Designing a minibinder against D-aminoacyl-tRNA deacylase

We begin with a 72-residue minibinder that sits against its target, D-aminoacyl-tRNA deacylase, by pairing backbone with backbone and laying nonpolar side chains in between. The structures are computed rather than measured, and so is every verdict on whether binding rises, falls or holds.

Target sequence: MKIIIQRVKKAQVSIEGQIQGKINQGLLLLVGVGPEDQEEDLDYAVRKLVNMRIFSDAEGKMNLSVKDIEGEILSISQFTLFADTKKGNRPAFTGAAKPDMASDFYDAFNQKLAQEVPVQTGIFGADMQVELVNNGPVTIILDTKKR

Starting design: SDPRVVNTDDGPNIIVFPFPDKDDDDGKYNVLFLIYYDDGRATIVFSKELYTEDELKKMGDENPNIKLVFVN

Backbone model:
Amino acid sequence: MKIIIQRVKKAQVSIEGQIQGKINQGLLLLVGVGPEDQEEDLDYAVRKLVNMRIFSDAEGKMNLSVKDIEGEILSISQFTLFADTKKGNRPAFTGAAKPDMASDFYDAFNQKLAQEVPVQTGIFGADMQVELVNNGPVTIILDTKKR
Amino acid sequence: SDPRVVNTDDGPNIIVFPFPDKDDDDGKYNVLFLIYYDDGRATIVFSKELYTEDELKKMGDENPNIKLVFVN
């Protein structure tokens, strides 16, 4: 499981000028599910994301997690993002996992994550525009296979 | 190992994330662009086109404001 993580002051996803999901301070995630991903990859990713101390405290030190700041998460599937680049009645997917497995694991990941922090998502199959205000910027790559 | 930190405060204006397309295209990538603006805003843009590894490396080498980051 590979996740691109962006620390944000705010972020949103829009479709045809209509906001579908919006967060204040927290994290924007671009989530990729691999064909060998298992539940323990999801559990590891959730644990790292919610506990990572990358937010500044009152003294300007990066001592706080997304939970500590009562932050939010905007989760975007890499699957959803690349769906519009393929033609046909169903979106063709790029990446290491088959569409049905990737969708199920992505939904399970978001459900586990939502138990810890408020989570919003985009809409599948739509031409999405993702906009954010950087906090930093800070960009992090999490790979659950590199522990 | 800890997660890999990619950015700096004085870093490039564009981060390019290539993703391998394994289905039909030999050695080509789908690409995600993370574009930073001077006012602290950013957008995420997808390529509609596929890129070769050589095209991606040339993009990073020729443009000091572009950082190429393979997620693999």

The binder's Arg4 and Val6 make backbone hydrogen bonds with the target's Ile141 and Thr139. Farther along, binder Gly40, Ala42 and Ile44 do the same with target Asn134, Leu132 and Val130. The binder's Phe17, Phe19, Leu32 and Phe46 cover a largely hydrophobic surface that includes the target's Ile4, Leu30, Leu81 and Phe82. Each candidate is made from, and compared with, the best design so far, which we call the current lead. Replacements are always in the binder.

Does A42G enhance binding to the target? Yes, it is predicted to. Ala42, in the binder's fourth strand, both hydrogen-bonds through its backbone to target Leu132 and rests against that residue. Glycine keeps only the hydrogen bond. Binder Thr43 gains a bond to the backbone of target Val130, while binder Tyr36 loses one to target Thr139. Removing the methyl group may let the strands settle together more comfortably. We carry A42G forward.

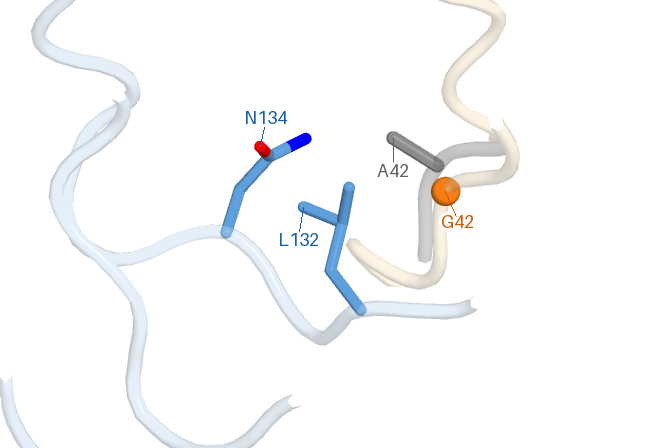
A42G beside target Leu132 and Asn134, with the old side chain in gray, the new one in orange and target residues in blue. Dashes in these pictures mark polar contacts in a single prediction; the text follows the consensus of the predictions, so the two can differ.

Does F46Y give better affinity than the current lead has? No, the predicted affinity is about equal. Phe46, also in the fourth strand, lies against target Leu81, whereas tyrosine contacts target Gln78 and hydrogen-bonds to it. The binder shifts, and its Phe19 and Asn30 leave target Phe82. The new contacts seem only to offset those lost, and the lead stays.

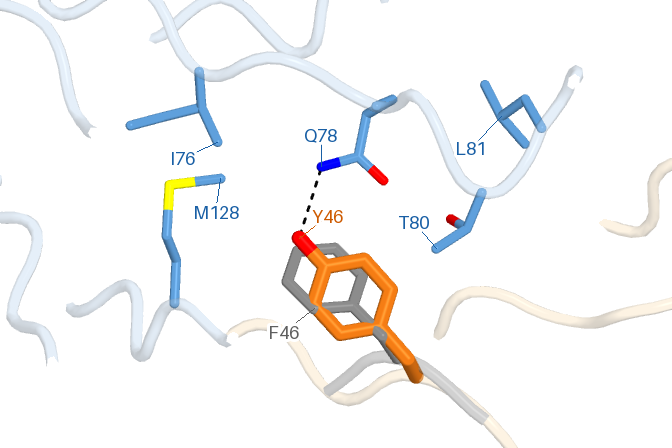
F46Y among target Ile76, Gln78, Thr80, Leu81 and Met128.

What is the effect of D25A on binding? Neutral, by prediction. This loop aspartate only grazes target Lys87, and alanine has no lasting contact. The charge apparently contributes little, so we keep the lead.

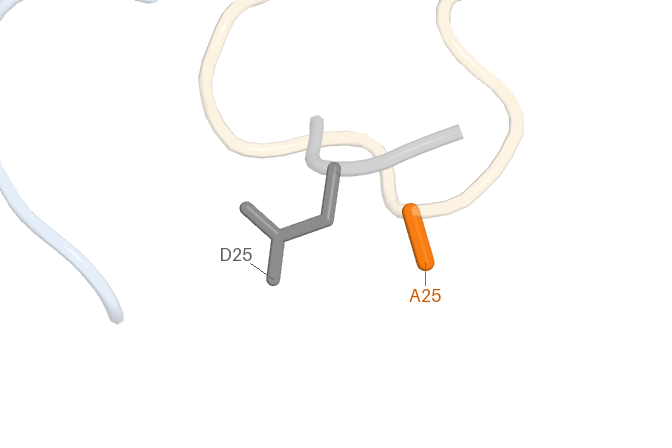
D25A, with no target residue near enough to be drawn.

Does D26E impair binding? No, modelled binding is left intact. Neither acid holds on to the target from this loop position. Binder Phe19 and Phe46 lose some contacts, but with no evident cost. The lead is unchanged.

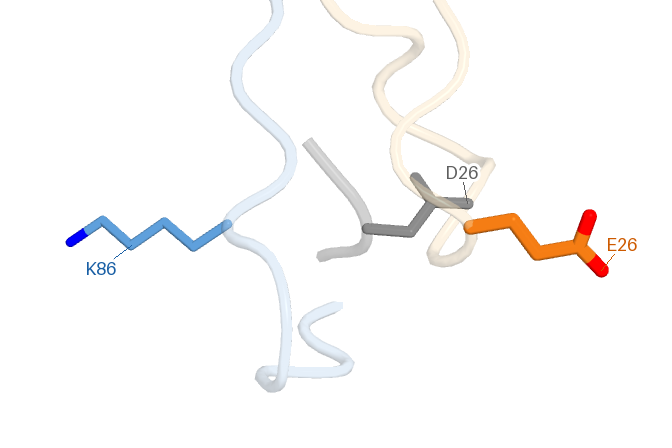
D26E near target Lys86.

Should we rate P3L as positive, negative or null for affinity? Positive, the prediction says. Pro3, in the binder's first strand, touches target Met52, Ile140 and Leu142. Leucine keeps these and also reaches target Lys48, while the neighboring binder Asp2 gains a hydrogen bond to target Tyr44 and contact with Leu142. A longer nonpolar side chain probably fills this hydrophobic patch better. P3L joins the lead.

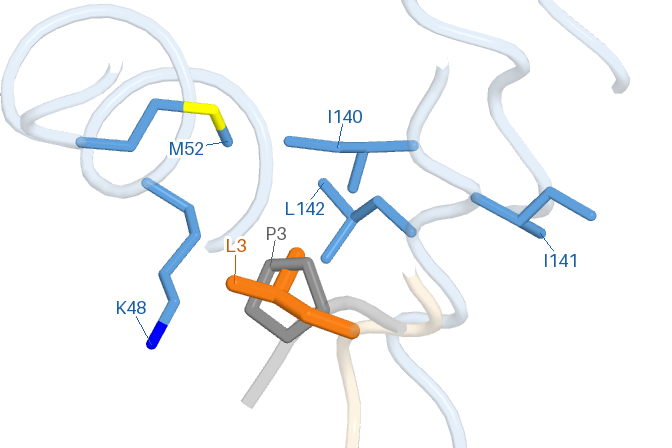
P3L with target Lys48, Met52, Ile140, Ile141 and Leu142.

Would Y36E/G42K be a step backward? Yes, predicted binding worsens greatly. In the lead, Tyr36 of the third strand lies against target Asn134 and Pro137 and hydrogen-bonds to Gln6 and Thr139, while binder Gly42 pairs with target Leu132. The candidate cannot be placed reliably on the target, so we have no new contacts to read. Losing the ring could hurt, as could forcing a long, charged side chain into the strand pairing, but we cannot separate the two. Both are dropped.

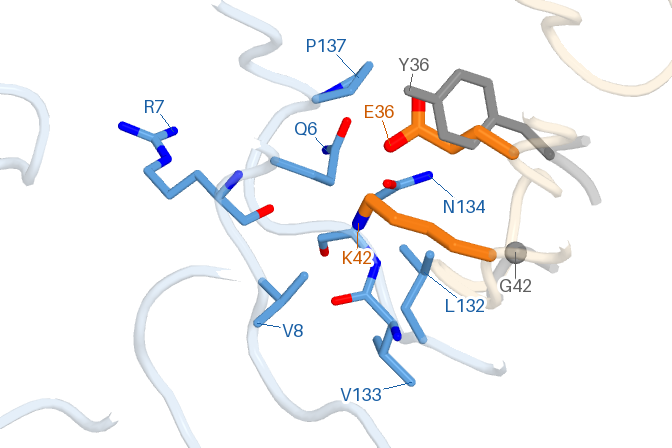
Y36E/G42K laid onto the earlier design's pose, near target Gln6, Leu132, Asn134 and Pro137.

Does F46P enhance binding? Yes, computed binding improves. Phenylalanine here touches target Thr80 and Leu81, and proline touches Leu81 and Phe82. Binder Leu32 also moves from target Leu30 to Phe82. Since tyrosine brought no gain, a compact nonpolar ring may suit this spot better than a large aromatic one. We keep F46P.

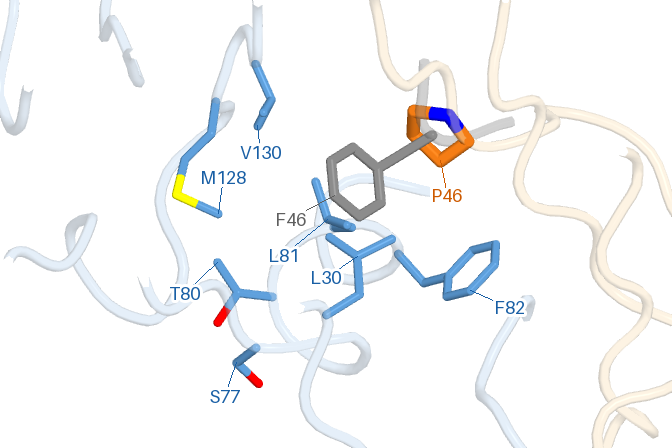
F46P with nearby target residues, including Leu30, Thr80, Leu81 and Phe82.

Does N7P/F19D give better affinity than the current lead? No, the predicted affinity is far poorer. Both positions lie in loops, and position 7 has no stable target contact before or after. Phe19 rests on target Gln78 and Phe82, but aspartate merely brushes Arg90. The binder shifts, and its Asp2 loses both the hydrogen bond to target Tyr44 and the salt bridge to Lys48. The lost aromatic ring is a natural suspect, though this pair alone cannot assign blame. The lead stands.

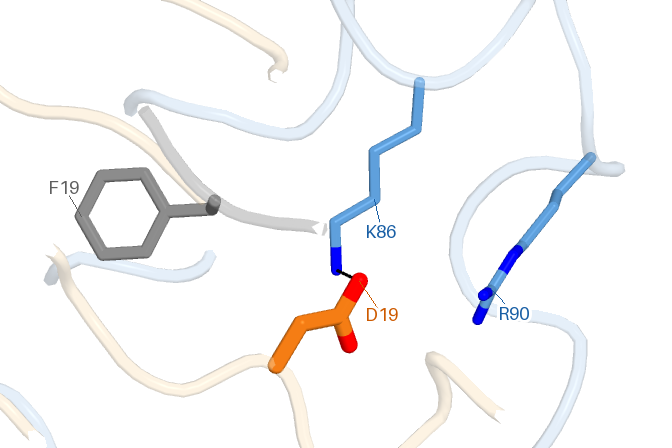
F19D near target Lys86 and Arg90, with the old binder laid onto the new pose.

What does D23K do to binding? The predicted effect is positive. Loop residue Asp23 forms a salt bridge with target Arg90, which lysine gives up for a light touch on Phe93 and Thr94. However, binder Asp21 gains a salt bridge to target Lys2, and binder Lys22 a hydrogen bond to target Gln78. The benefit may come from the whole loop resettling, a reminder that a salt bridge is not always worth preserving. D23K is carried forward.

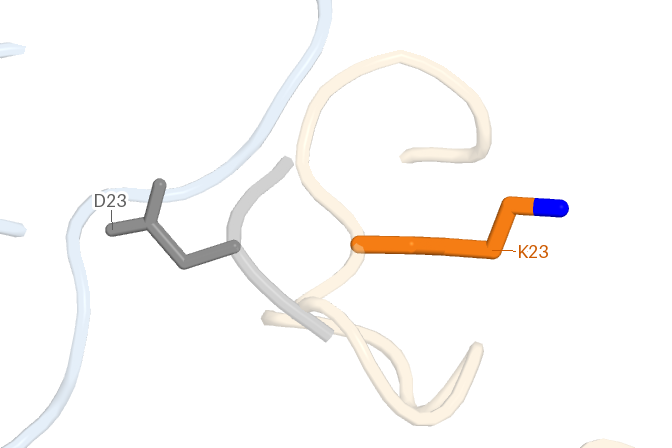
D23K with the old binder laid onto the new pose and no target residue close enough to be drawn.

Does F19Q impair binding? Yes, it is predicted to. Glutamine still meets target Phe82 but loses phenylalanine's contact with Gln78, and binder Lys22 loses its hydrogen bond to that same residue. A flexible, polar amide is probably a poor substitute for a broad ring on this surface. Phe19 stays.

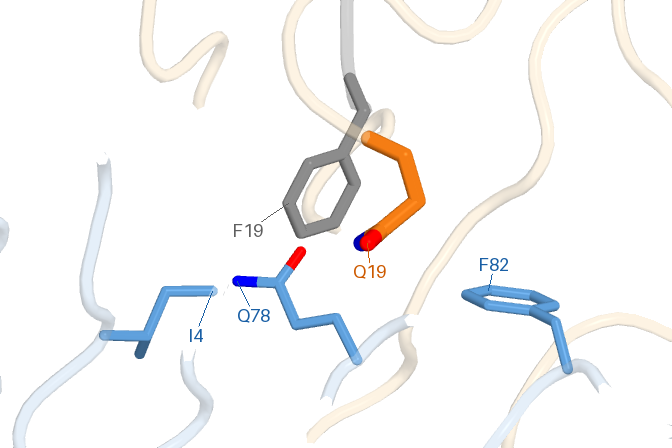
F19Q with target Ile4, Gln78 and Phe82.

Is I15N positive, negative or null for affinity? Negative, most likely, according to the prediction. Ile15, in the second strand, hardly reaches target Thr139, and asparagine makes no persistent contact. The larger changes are elsewhere: binder Phe19 moves from target Phe82 toward Leu30, and binder Lys22 loses its contacts with target Gln78 and Phe93. Isoleucine favors strands and may support the binder's own fold, holding these residues in place. We retain it.

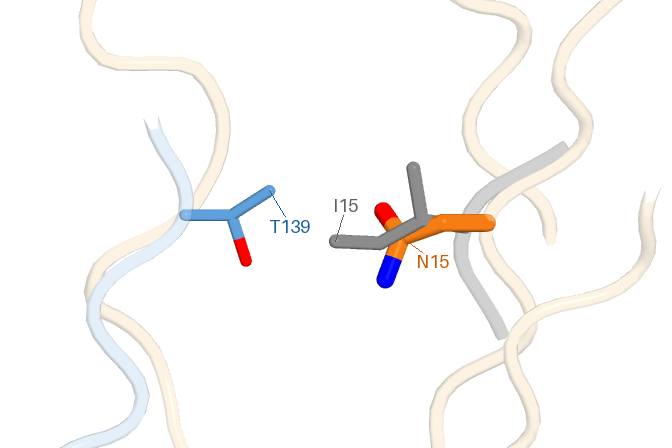
I15N near target Thr139.

Would V5A/N30P set the binder back? No, it is a predicted step forward. In the first strand, valine and alanine alike only skim target Thr139 and Ile140. In the loop, Asn30 contacts target Phe82, and proline adds Phe93, although binder Lys22 loses its hydrogen bond to target Gln78. Proline sits well against aromatic rings and may stiffen the loop, but neither replacement is tested alone, so the credit belongs to the pair. Both enter the lead.

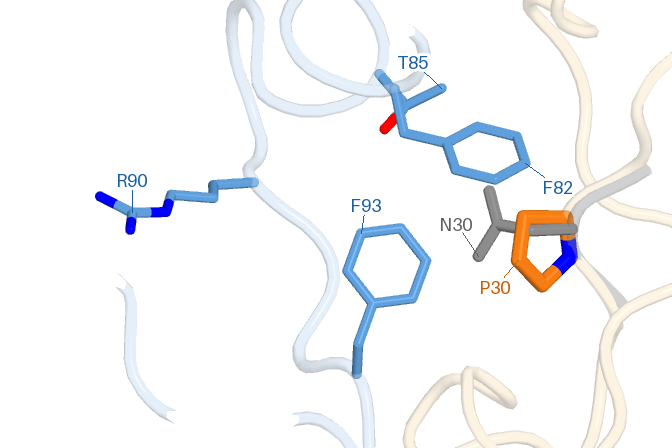
N30P with target Phe82, Thr85, Arg90 and Phe93.

Does T43R enhance binding? No, predicted binding is essentially unaltered. This fourth-strand threonine hydrogen-bonds to the backbone of target Val130, and arginine instead lies along target Glu131, without a salt bridge. It looks like an even exchange, and Thr43 remains.

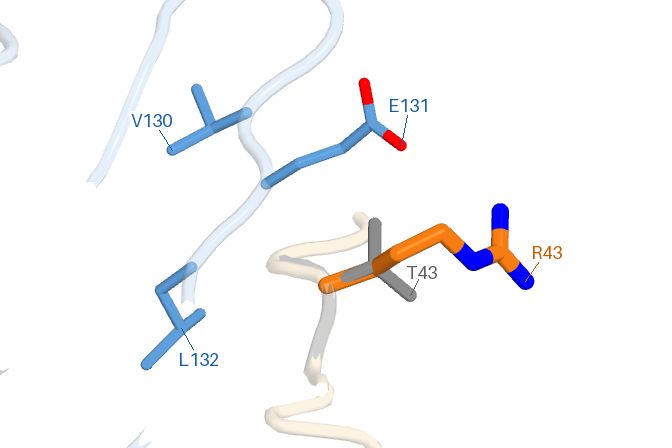
T43R beside target Val130, Glu131 and Leu132.

Does F19D by itself give better affinity than the current lead? No, the computed affinity is poorer. Where phenylalanine covers target Gln78 and Phe82, aspartate scarcely reaches Gln78, and binder Lys22 also slips off target Phe82. Together with the glutamine result, this suggests that the site prefers a large nonpolar ring. The drop is smaller than for N7P/F19D, but the lead has changed since then, so we cannot attribute the difference to N7P. The lead keeps Phe19.

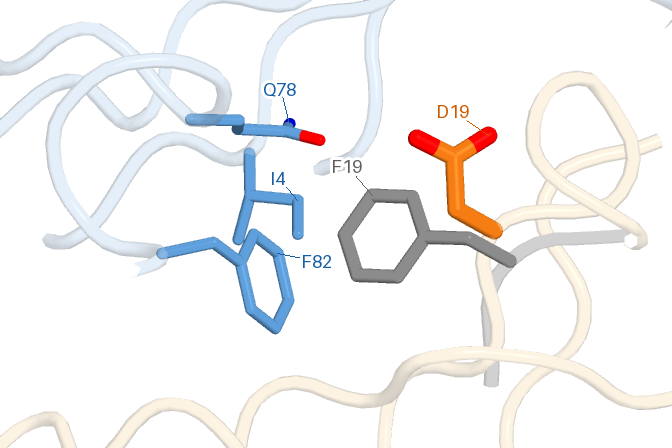
F19D with target Ile4, Gln78 and Phe82.

What is the effect of L32F on binding? Negative, in the model. Leu32, in the third strand, touches target Leu81 and Phe82. Phenylalanine keeps both and adds Leu30 and Gln78, yet binder Pro46 loses target Phe82. The ring may crowd its neighbors, so touching more of the target need not help. We leave it behind.

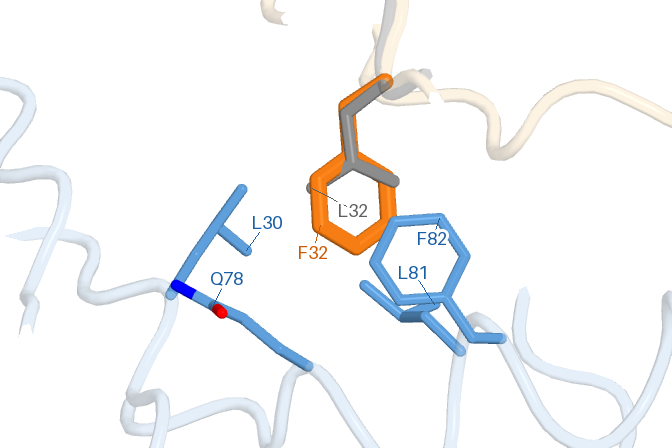
L32F among target Leu30, Gln78, Leu81 and Phe82.

Does L32I impair binding? No, binding is expected to hold. Isoleucine keeps target Phe82 and exchanges Leu81 for Leu30, while binder Ile44 picks up target Leu28. An aliphatic side chain of the same size seems to serve about as well, and the lead is unchanged.

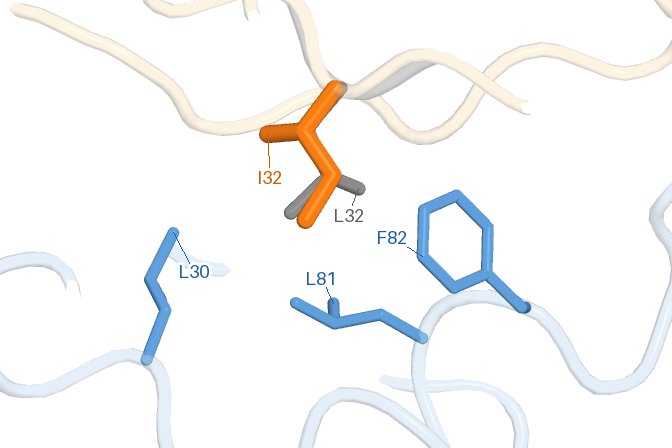
L32I with target Leu30, Leu81 and Phe82.

How should we rate F70W for affinity? Null, most likely, as computed. In this loop near the binder's C-terminus, either ring makes only glancing contact with target Ile141. The added bulk apparently finds nothing to fill, so Phe70 stays.

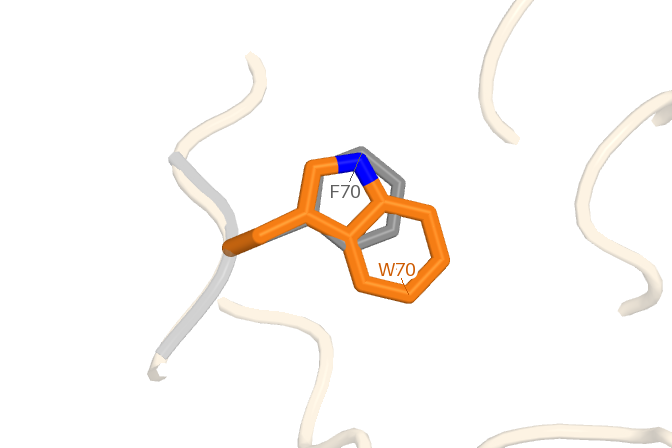
F70W, with no target residue within drawing distance.

Would L32V be a step backward? No, the prediction is more like standing still. Valine loses target Leu81 but keeps Phe82, while binder Lys22 regains its hydrogen bond to target Gln78 and binder Ile44 reaches target Leu28. The position seems to tolerate shrinking better than growing. Leu32 remains.

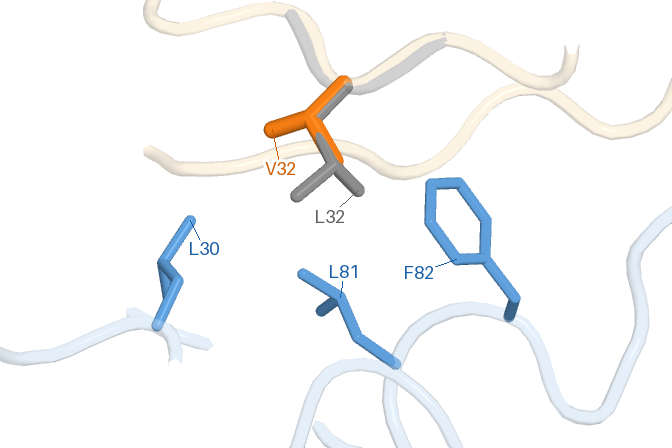
L32V with target Leu30, Leu81 and Phe82.

The best design overall therefore carries P3L/V5A/D23K/N30P/A42G/F46P. It is predicted to bind far better than the starting design, and its interface is modelled with confidence.

Final design: SDLRAVNTDDGPNIIVFPFPDKKDDDGKYPVLFLIYYDDGRGTIVPSKELYTEDELKKMGDENPNIKLVFVN

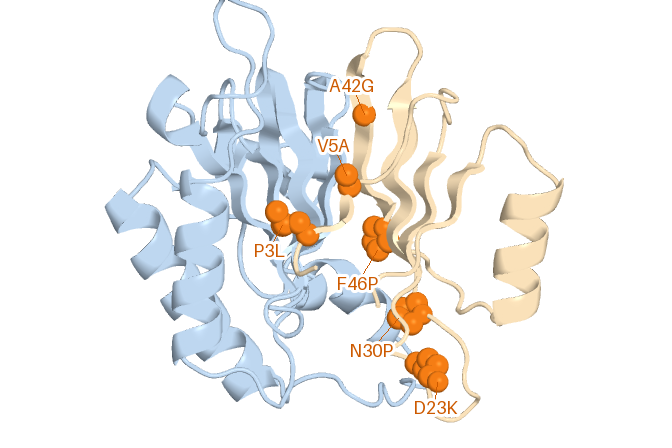
The final complex, with the target in pale blue, the binder in pale orange and the side chains that differ from the start as orange spheres.

So what does this target want from a binder? The predictions favor backbone pairing on both sides: binder Arg4 and Val6 with target Ile141 and Thr139, and binder Gly40, Gly42 and Ile44 with target Asn134, Leu132 and Val130. Glycine is preferred to alanine at binder position 42. At position 3, leucine suits the target's Met52, Ile140 and Leu142, beside an Asp2 that engages target Tyr44 and Lys48.

Around target Leu81, Phe82 and Phe93, the predictions favor nonpolar side chains of the right size: phenylalanine at binder position 19, a modest aliphatic residue at 32, proline at 46, and proline at 30, the last tested only alongside Ala5. Lysine is preferred to aspartate at binder position 23, where the final loop makes backbone hydrogen bonds with target Thr94 and Ala96. The replacements tried at binder positions 25, 26, 43 and 70 offer little. What the predictions disfavor is a polar or acidic residue at 19, asparagine in place of Ile15, an aromatic ring at 32, and charges introduced together at 36 and 42.